# Fitting a nanobody to a Bacillales general stress protein

The surface this nanobody covers on its target, a general stress protein from Bacillales, spans helix, strand and loop residues. Much of it is hydrophobic, with some polar and positively charged side chains.

Target sequence: MQRIKTGEEWGKIVKQSKDQPILLLKFSMTCISSISALNEFKALNTNLLKYLVIVQMERDVSNSIEKELGVKHESPQFLILLNGKGIWQATHYKIKRTLLAEAIHAYVN

Starting binder: QLQLVESGGGLVQAGGSMRLSCAASRNIGITSIGWHRQAPGKQRELVAKILLGRTVYADSVKGRFTISRDNTKNTVYLQMNSLKVEDTAVYYCAAFDIREISFYWGQGTQVTVSS

Predicted starting complex, target first:
Amino acid sequence: MQRIKTGEEWGKIVKQSKDQPILLLKFSMTCISSISALNEFKALNTNLLKYLVIVQMERDVSNSIEKELGVKHESPQFLILLNGKGIWQATHYKIKRTLLAEAIHAYVN
Amino acid sequence: QLQLVESGGGLVQAGGSMRLSCAASRNIGITSIGWHRQAPGKQRELVAKILLGRTVYADSVKGRFTISRDNTKNTVYLQMNSLKVEDTAVYYCAAFDIREISFYWGQGTQVTVSS
């Protein structure tokens, strides 16, 4: 599980998403629902690559995700990225490991 | 593991003042630290936080509460002035550690404001 710190790293991840689905969590250091979402994302059992964006630290990356994927910014926000597109998302209280696992199964396998 | 220990809570009359302390077992890696509170029957809410060196306050406490940090003691303080009955809650110290990508909570300290 790795943090995305730069636009260059984001660009590499978008390219990698052409070969395999990628899991992405955007979260805030100040928002109480981000605490729960981070814990659920960490506990999610999967072989897929997991990436993190800390909204207060990586504002440019967060903005690029919104613009390039055409998704409304939310925090916390979970995304499944495939072929440079956000093919599924969950936000706030819906970021639960069981729902995330179900979505991975439905859209990836 | 980061440990957070709150102290300074108790009983105070409305209009009074109280200072809470949060002793952290270390400062390295902490990019956000501050206070949340939970009143009976309510959800936990942000009170005040030092985020990347900047202070953030809930609207309900702005102008009455001041958060500060002692660089030498690994301690964060919440000075609470002009206390109101609605400030009655358990106050929790909370921190985010960027190295561990983890949130940490203290055990909480009760603040009771009587009229």
């Amino acid at each position: 599980m790795q943090r995305i710190k730069t636009g260059e790293e984001w660009g590499k991840i978008v390219k990698q998403s052409k070969d395999q689905p990628i899991l992405l969590l955007k979260f805030s250091m100040t928002c109480i629902s981000s605490i729960s979402a981070l814990n659920e994302f960490k506990a999610l059992n999967t072989n897929l690559l997991k990436y993190l964006v800390i909204v207060q630290m990586e504002r440019d990356v967060s903005n690029s995700i919104e613009k390039e994927l055409g998704v409304k910014h939310e925090s916390p926000q979970f995304l499944i990225l495939l072929n440079g597109k956000g093919i599924w998302q969950a936000t706030h209280y819906k970021i639960k490991r069981t729902l995330l696992a179900e979505a991975i199964h439905a859209y990836v396998n | 593991q980061l440990q957070l220990v709150e102290s300074g809570g108790g009983l105070v009359q409305a209009g009074g003042s109280m200072r809470l302390s949060c002793a952290a077992s270390r400062n390295i890696g902490i990019t956000s630290i501050g206070w949340h509170r939970q009143a009976p029957g309510k959800q936990r809410e942000l009170v005040a936080k030092i985020l990347l060196g900047r202070t953030v306050y809930a609207d309900s406490v702005k102008g009455r509460f001041t958060i500060s940090r002692d660089n030498t003691k690994n301690t964060v303080y919440l000075q609470m002035n002009s206390l109101k009955v609605e400030d009655t809650a358990v106050y929790y110290c909370a921190a985010f550690d960027i190295r561990e990508i983890s949130f940490y909570w203290g055990q909480g300290t009760q603040v009771t404001v009587s009229s």

Numbering is sequential along each chain and follows no antibody scheme. Every structure here, and every gain or loss of binding, is computed rather than measured. Each variant is compared with its parent, the best design so far.

## Variant 1

Problem: True or false: L51V is predicted to cost the binder some binding.

Solution: False; it gains predicted binding and becomes the parent. In CDR2, valine keeps leucine's contacts with target M29, T30 and Q56. Binder I98 now reaches target M57, and binder I101 reaches target R3, so the shorter side chain may let CDR3 settle closer.

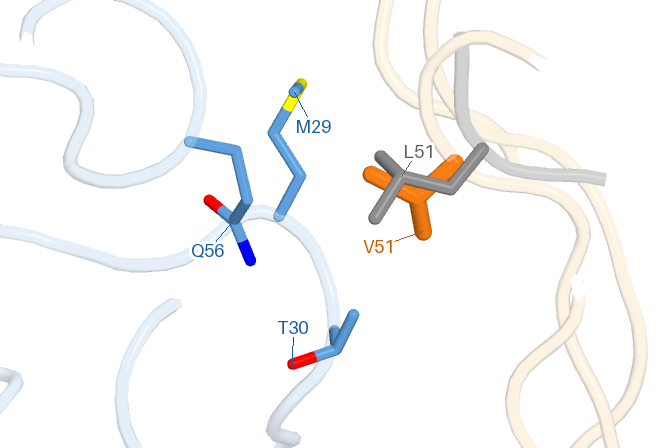
L51V, with the old side chain gray, the new one orange, and target M29, T30 and Q56 blue. Here and below, any dashes link polar atoms that lie close in one sampled model; the text counts only contacts that most of the models share.

## Variant 2

Problem: Should we expect the F96N variant to bind worse than the parent?

Solution: Yes, far worse. In CDR3, F96 rests against target F27, M29 and I54. With asparagine, the binder cannot be placed reliably. A small polar amide is probably a poor partner for these hydrophobic residues.

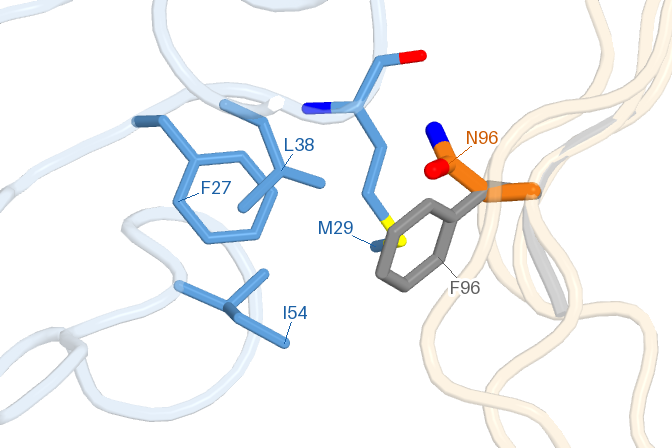
F96N laid onto the parent's pose, with target F27, M29, L38 and I54.

## Variant 3

Problem: I need predicted binding at least as good as the parent's. Does T31L with E100D and S102E clear that bar?

Solution: No, it falls short. In CDR1, L31 keeps target M29 and adds M57. In CDR3, position 100 still only grazes target K42, while E102 replaces a hydrogen bond to that lysine with a salt bridge. Binder I101 gains target L52, but binder I98 loses target M57. These mostly favorable-looking contacts do not explain the decline.

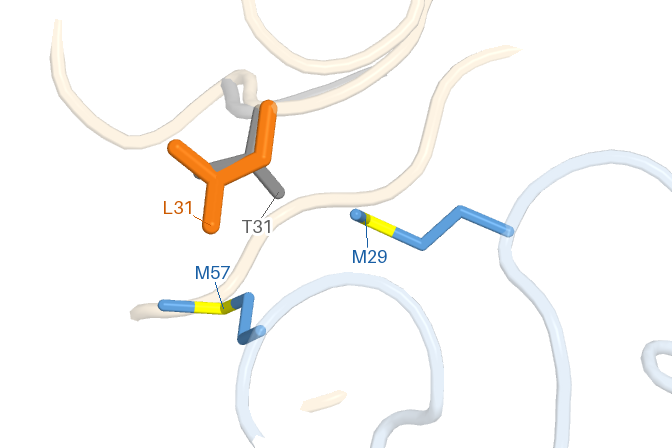
T31L beside target M29 and M57.

## Variant 4

Problem: Could you say whether, after F103M, the binder is predicted to attach better?

Solution: No, it attaches far less well in the prediction. The CDR3 ring spans target F27, M29, I35 and L38, whereas methionine keeps only I35. Binder S32 loses its hydrogen bond to target M29, and binder W105 leaves target I32. New contacts by binder I98 and I101 apparently cannot replace the ring's broad packing.

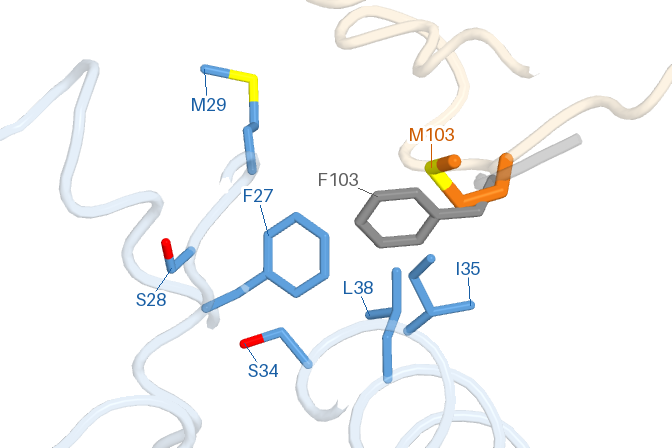
F103M among target F27, M29, I35 and L38.

## Variant 5

Problem: True or false: S32F, F96Q and F103M together would reduce predicted binding.

Solution: True, and greatly; no dependable bound structure emerges. In CDR1, phenylalanine lacks the hydroxyl with which S32 can hydrogen bond to the backbone of target M29. Both CDR3 rings on target F27 and M29 also go. F103M is damaging alone, but the others' shares are unknown.

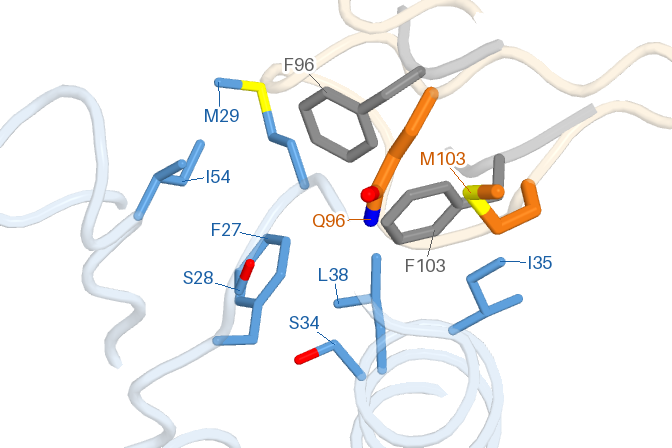
F96Q and F103M laid onto the parent's pose, with target F27, M29, I35, L38 and I54.

## Variant 6

Problem: In deciding which designs to keep, should we expect F103L to bind worse than the parent?

Solution: Yes, much worse, and its position on the target is uncertain. Leucine is hydrophobic, but probably lacks the reach and flat face with which phenylalanine covers target F27, M29, I35 and L38.

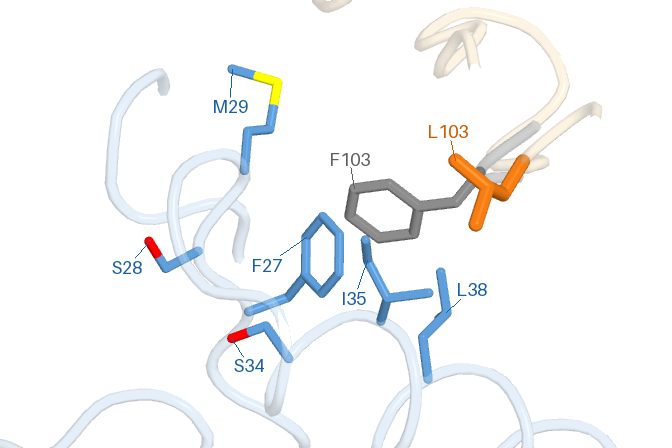
F103L with target F27, M29, I35 and L38.

## Variant 7

Problem: Does a variant with T31W, V56S and I101Y at least match the parent's predicted binding?

Solution: No, it falls far short, with no trustworthy placement. In the parent, T31 touches target M29, V56 in CDR2 brushes target T30, and I101 in CDR3 lies against target R3 and L38. The large new rings may crowd the interface, though no substitution is isolated.

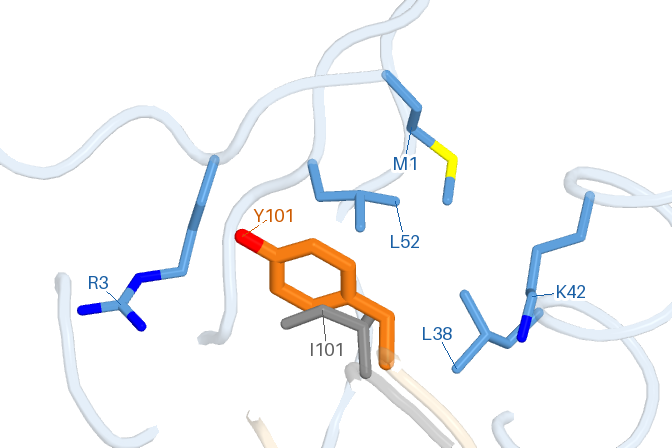
I101Y near target R3, L38, K42 and L52.

## Variant 8

Problem: After V56S, I101D and S102D, is the binder expected to attach better than before?

Solution: No, far less well, and its bound arrangement is unresolved. Binder V56 hardly meets target T30, but S102 and the I101 backbone both hydrogen bond to target K42. Aspartates might seem suited to target K42 and R3, yet I101D puts a charge where isoleucine meets hydrophobic target L38, a possible cause of the loss.

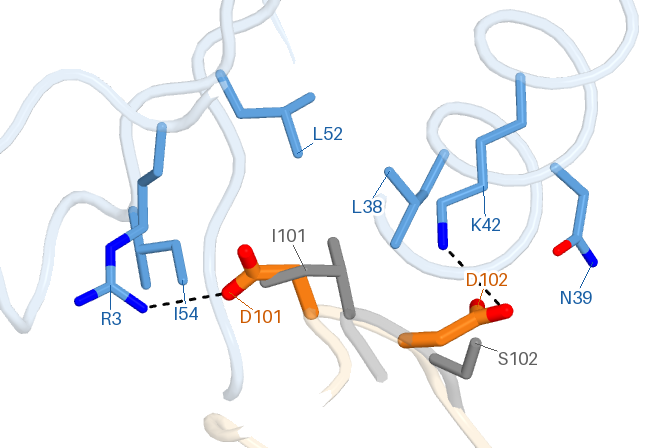
I101D and S102D near target R3, L38, N39 and K42.

## Variant 9

Problem: True or false: F96V would cost the binder some predicted binding.

Solution: True, a great deal is lost, and no reliable complex results. Valine preserves hydrophobic character but is presumably too short to fill the ring's space against target F27, M29 and I54.

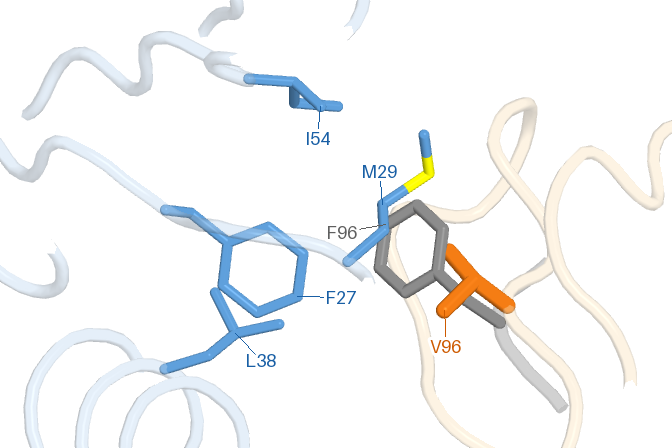
F96V with target F27, M29, L38 and I54.

## Variant 10

Problem: May I ask whether the binder's L52W variant is predicted to bind worse than the parent?

Solution: Yes, far worse. This CDR2 leucine lies against target M29, Q56 and M57. Tryptophan retains the methionines but loses Q56, suggesting that its bulk fits these target loops poorly, although that modest change may not explain so large a drop.

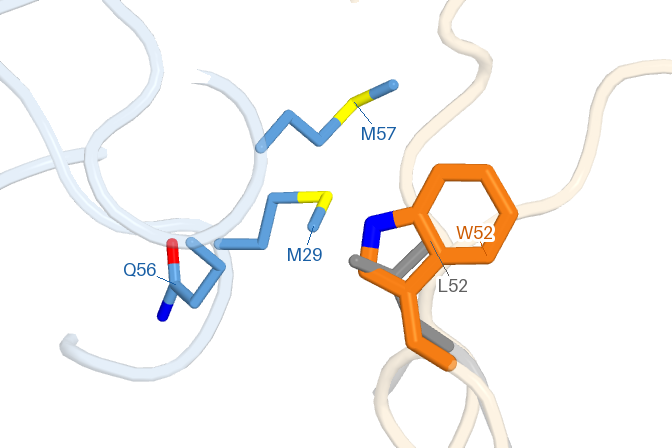
Binder L52W beside target M29, Q56 and M57.

## Variant 11

Problem: The parent's predicted binding is the bar. Does T55P with I98V and S102Q clear it?

Solution: Yes, it surpasses it, and all three substitutions carry forward. Position 55 in CDR2 makes no lasting target contact before or after. In CDR3, V98 keeps target M57 but gives up R3, and Q102 preserves the hydrogen bond to target K42. Binder V51 loses target M29. The contacts do not explain the gain; proline might stiffen CDR2, but no single substitution can be credited.

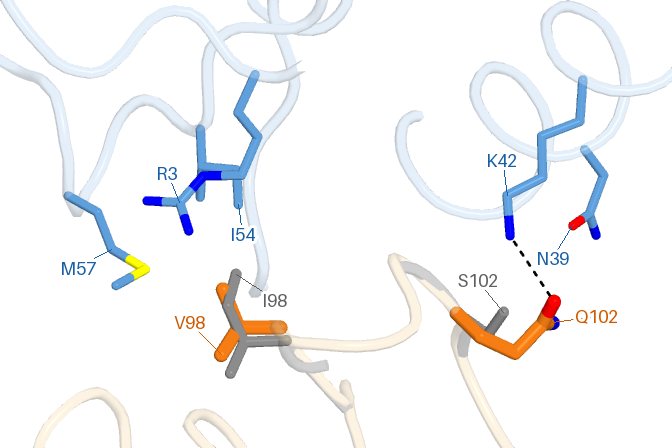
I98V and S102Q with target R3, K42 and M57.

## Variant 12

Problem: Could you say whether S32A improves the binder's predicted attachment?

Solution: Yes, it does, and this variant becomes the parent. Alanine stays against target M29 while giving up serine's hydrogen bond to its backbone. Perhaps that bond does not repay the cost of removing water from the hydroxyl.

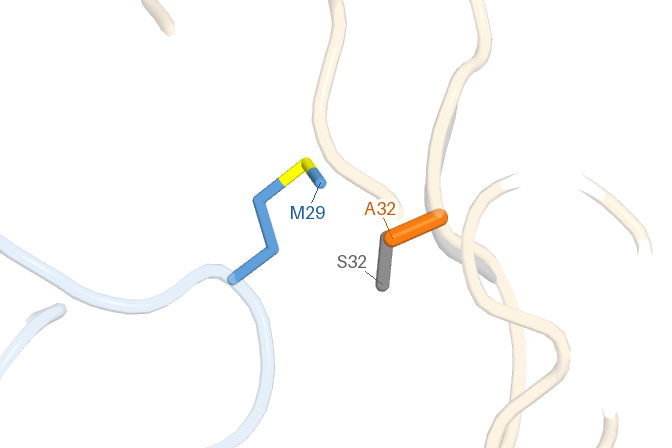
S32A beside target M29.

## Variant 13

Problem: True or false: V98Y, I101P and F103P together would weaken predicted binding.

Solution: True, severely, leaving the binder without a credible placement. In the parent, V98 touches target M57, I101 meets target R3, L38 and L52, and F103 covers the patch around target F27. The prolines remove large hydrophobic side chains and may distort CDR3, including its backbone hydrogen bond to target K42. Tyrosine's share is unknown.

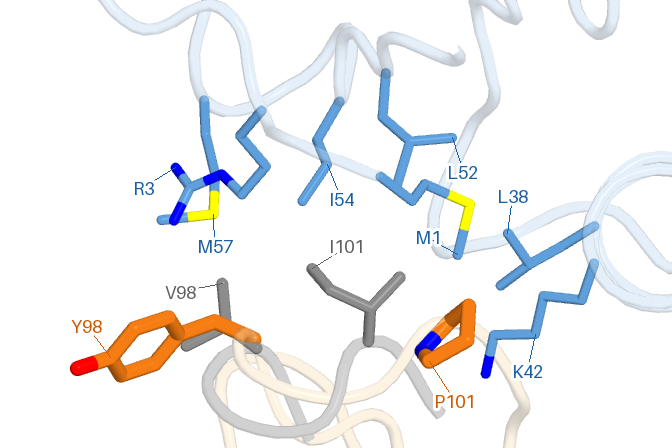
I101P and V98Y laid onto the parent's pose, with target R3, L38, K42, L52 and M57.

## Variant 14

Problem: Should we expect weaker binding from F96L than from the parent?

Solution: Yes, much weaker. Leucine holds target M29 but loses F27 and I54. Binder F103 also loses target M29, while binder V51 regains it and binder I101 trades target R3 for F27. The ring at 96 may therefore both pack directly and position its neighbors.

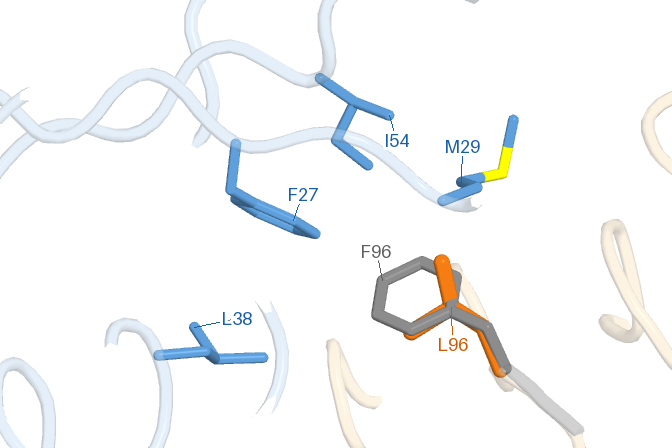
F96L among target F27, M29, L38 and I54.

## Variant 15

Problem: Does F103L, now made in the parent that includes S32A, at least equal that parent's predicted binding?

Solution: No, it falls far short again. Leucine retains target I35 and L38 on the helix but misses F27 and M29, while binder I101 picks up target M1. Bridging from the helix to those residues seems to need the ring.

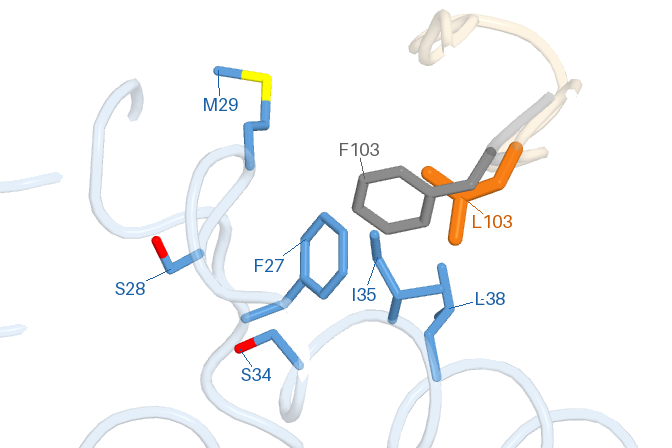
F103L beside target F27, M29, I35 and L38.

## Variant 16

Problem: After L52F, V98F and F103Y, is the binder predicted to attach better?

Solution: No, far less well. Binder F52 and F98 keep their predecessors' target partners, but Y103 holds only target F27 and I35, losing M29 and L38. Other contacts shift: binder T31 and V51 gain target M29, while binder R44 loses target I32 and binder I101 loses target R3. The hydroxyl or the added bulk may disturb the fit; their effects cannot be separated.

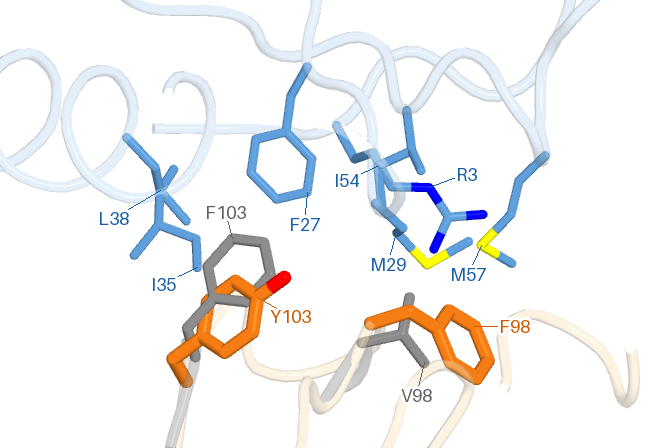
F103Y and V98F with target F27, M29, I35, L38 and M57.

## What this target wants from a binder

The best design overall carries S32A, L51V, T55P, I98V and S102Q. It is predicted to bind far better than the starting design, with a confidently modelled interface.

Final binder: QLQLVESGGGLVQAGGSMRLSCAASRNIGITAIGWHRQAPGKQRELVAKIVLGRPVYADSVKGRFTISRDNTKNTVYLQMNSLKVEDTAVYYCAAFDVREIQFYWGQGTQVTVSS

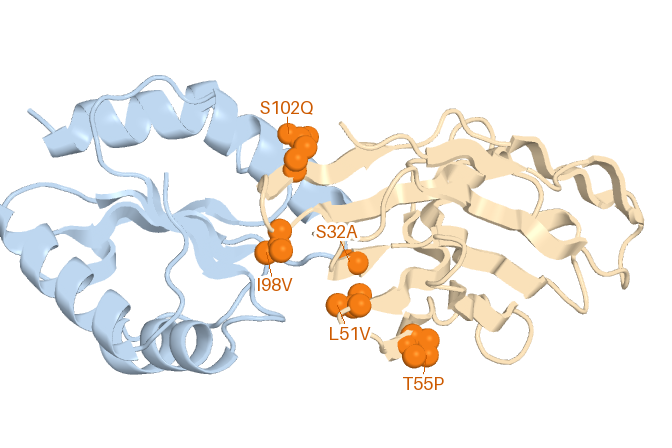
The whole final complex, with the target pale blue, the binder pale orange and side chains that differ from the start as orange spheres.

The predictions favor phenylalanine at binder positions 96 and 103. Both rings meet target F27 and M29, with F96 extending to target I54 and F103 to target I35 and L38. Along the target's loops, they favor modest hydrophobic side chains on the binder: alanine over serine at 32, valine over leucine at 51, and leucine over tryptophan at 52. Binder P55, V98 and Q102 are supported only as a group.

The favored design also keeps a hydrophobic I101 against target L38 and L52, and rests framework H36, R44 and W105 on target I32. Hydrogen bonds join binder K49 to the backbone of target M29, and binder Q102 and the I101 backbone to target K42. None of these binder positions is tested alone.

The predictions argue against polar or smaller aliphatic residues at 96, methionine or leucine at 103, and tryptophan at 52. Combinations that bring acidic residues, prolines or extra aromatic bulk into CDR3 also fare worse, though the blame within each remains uncertain.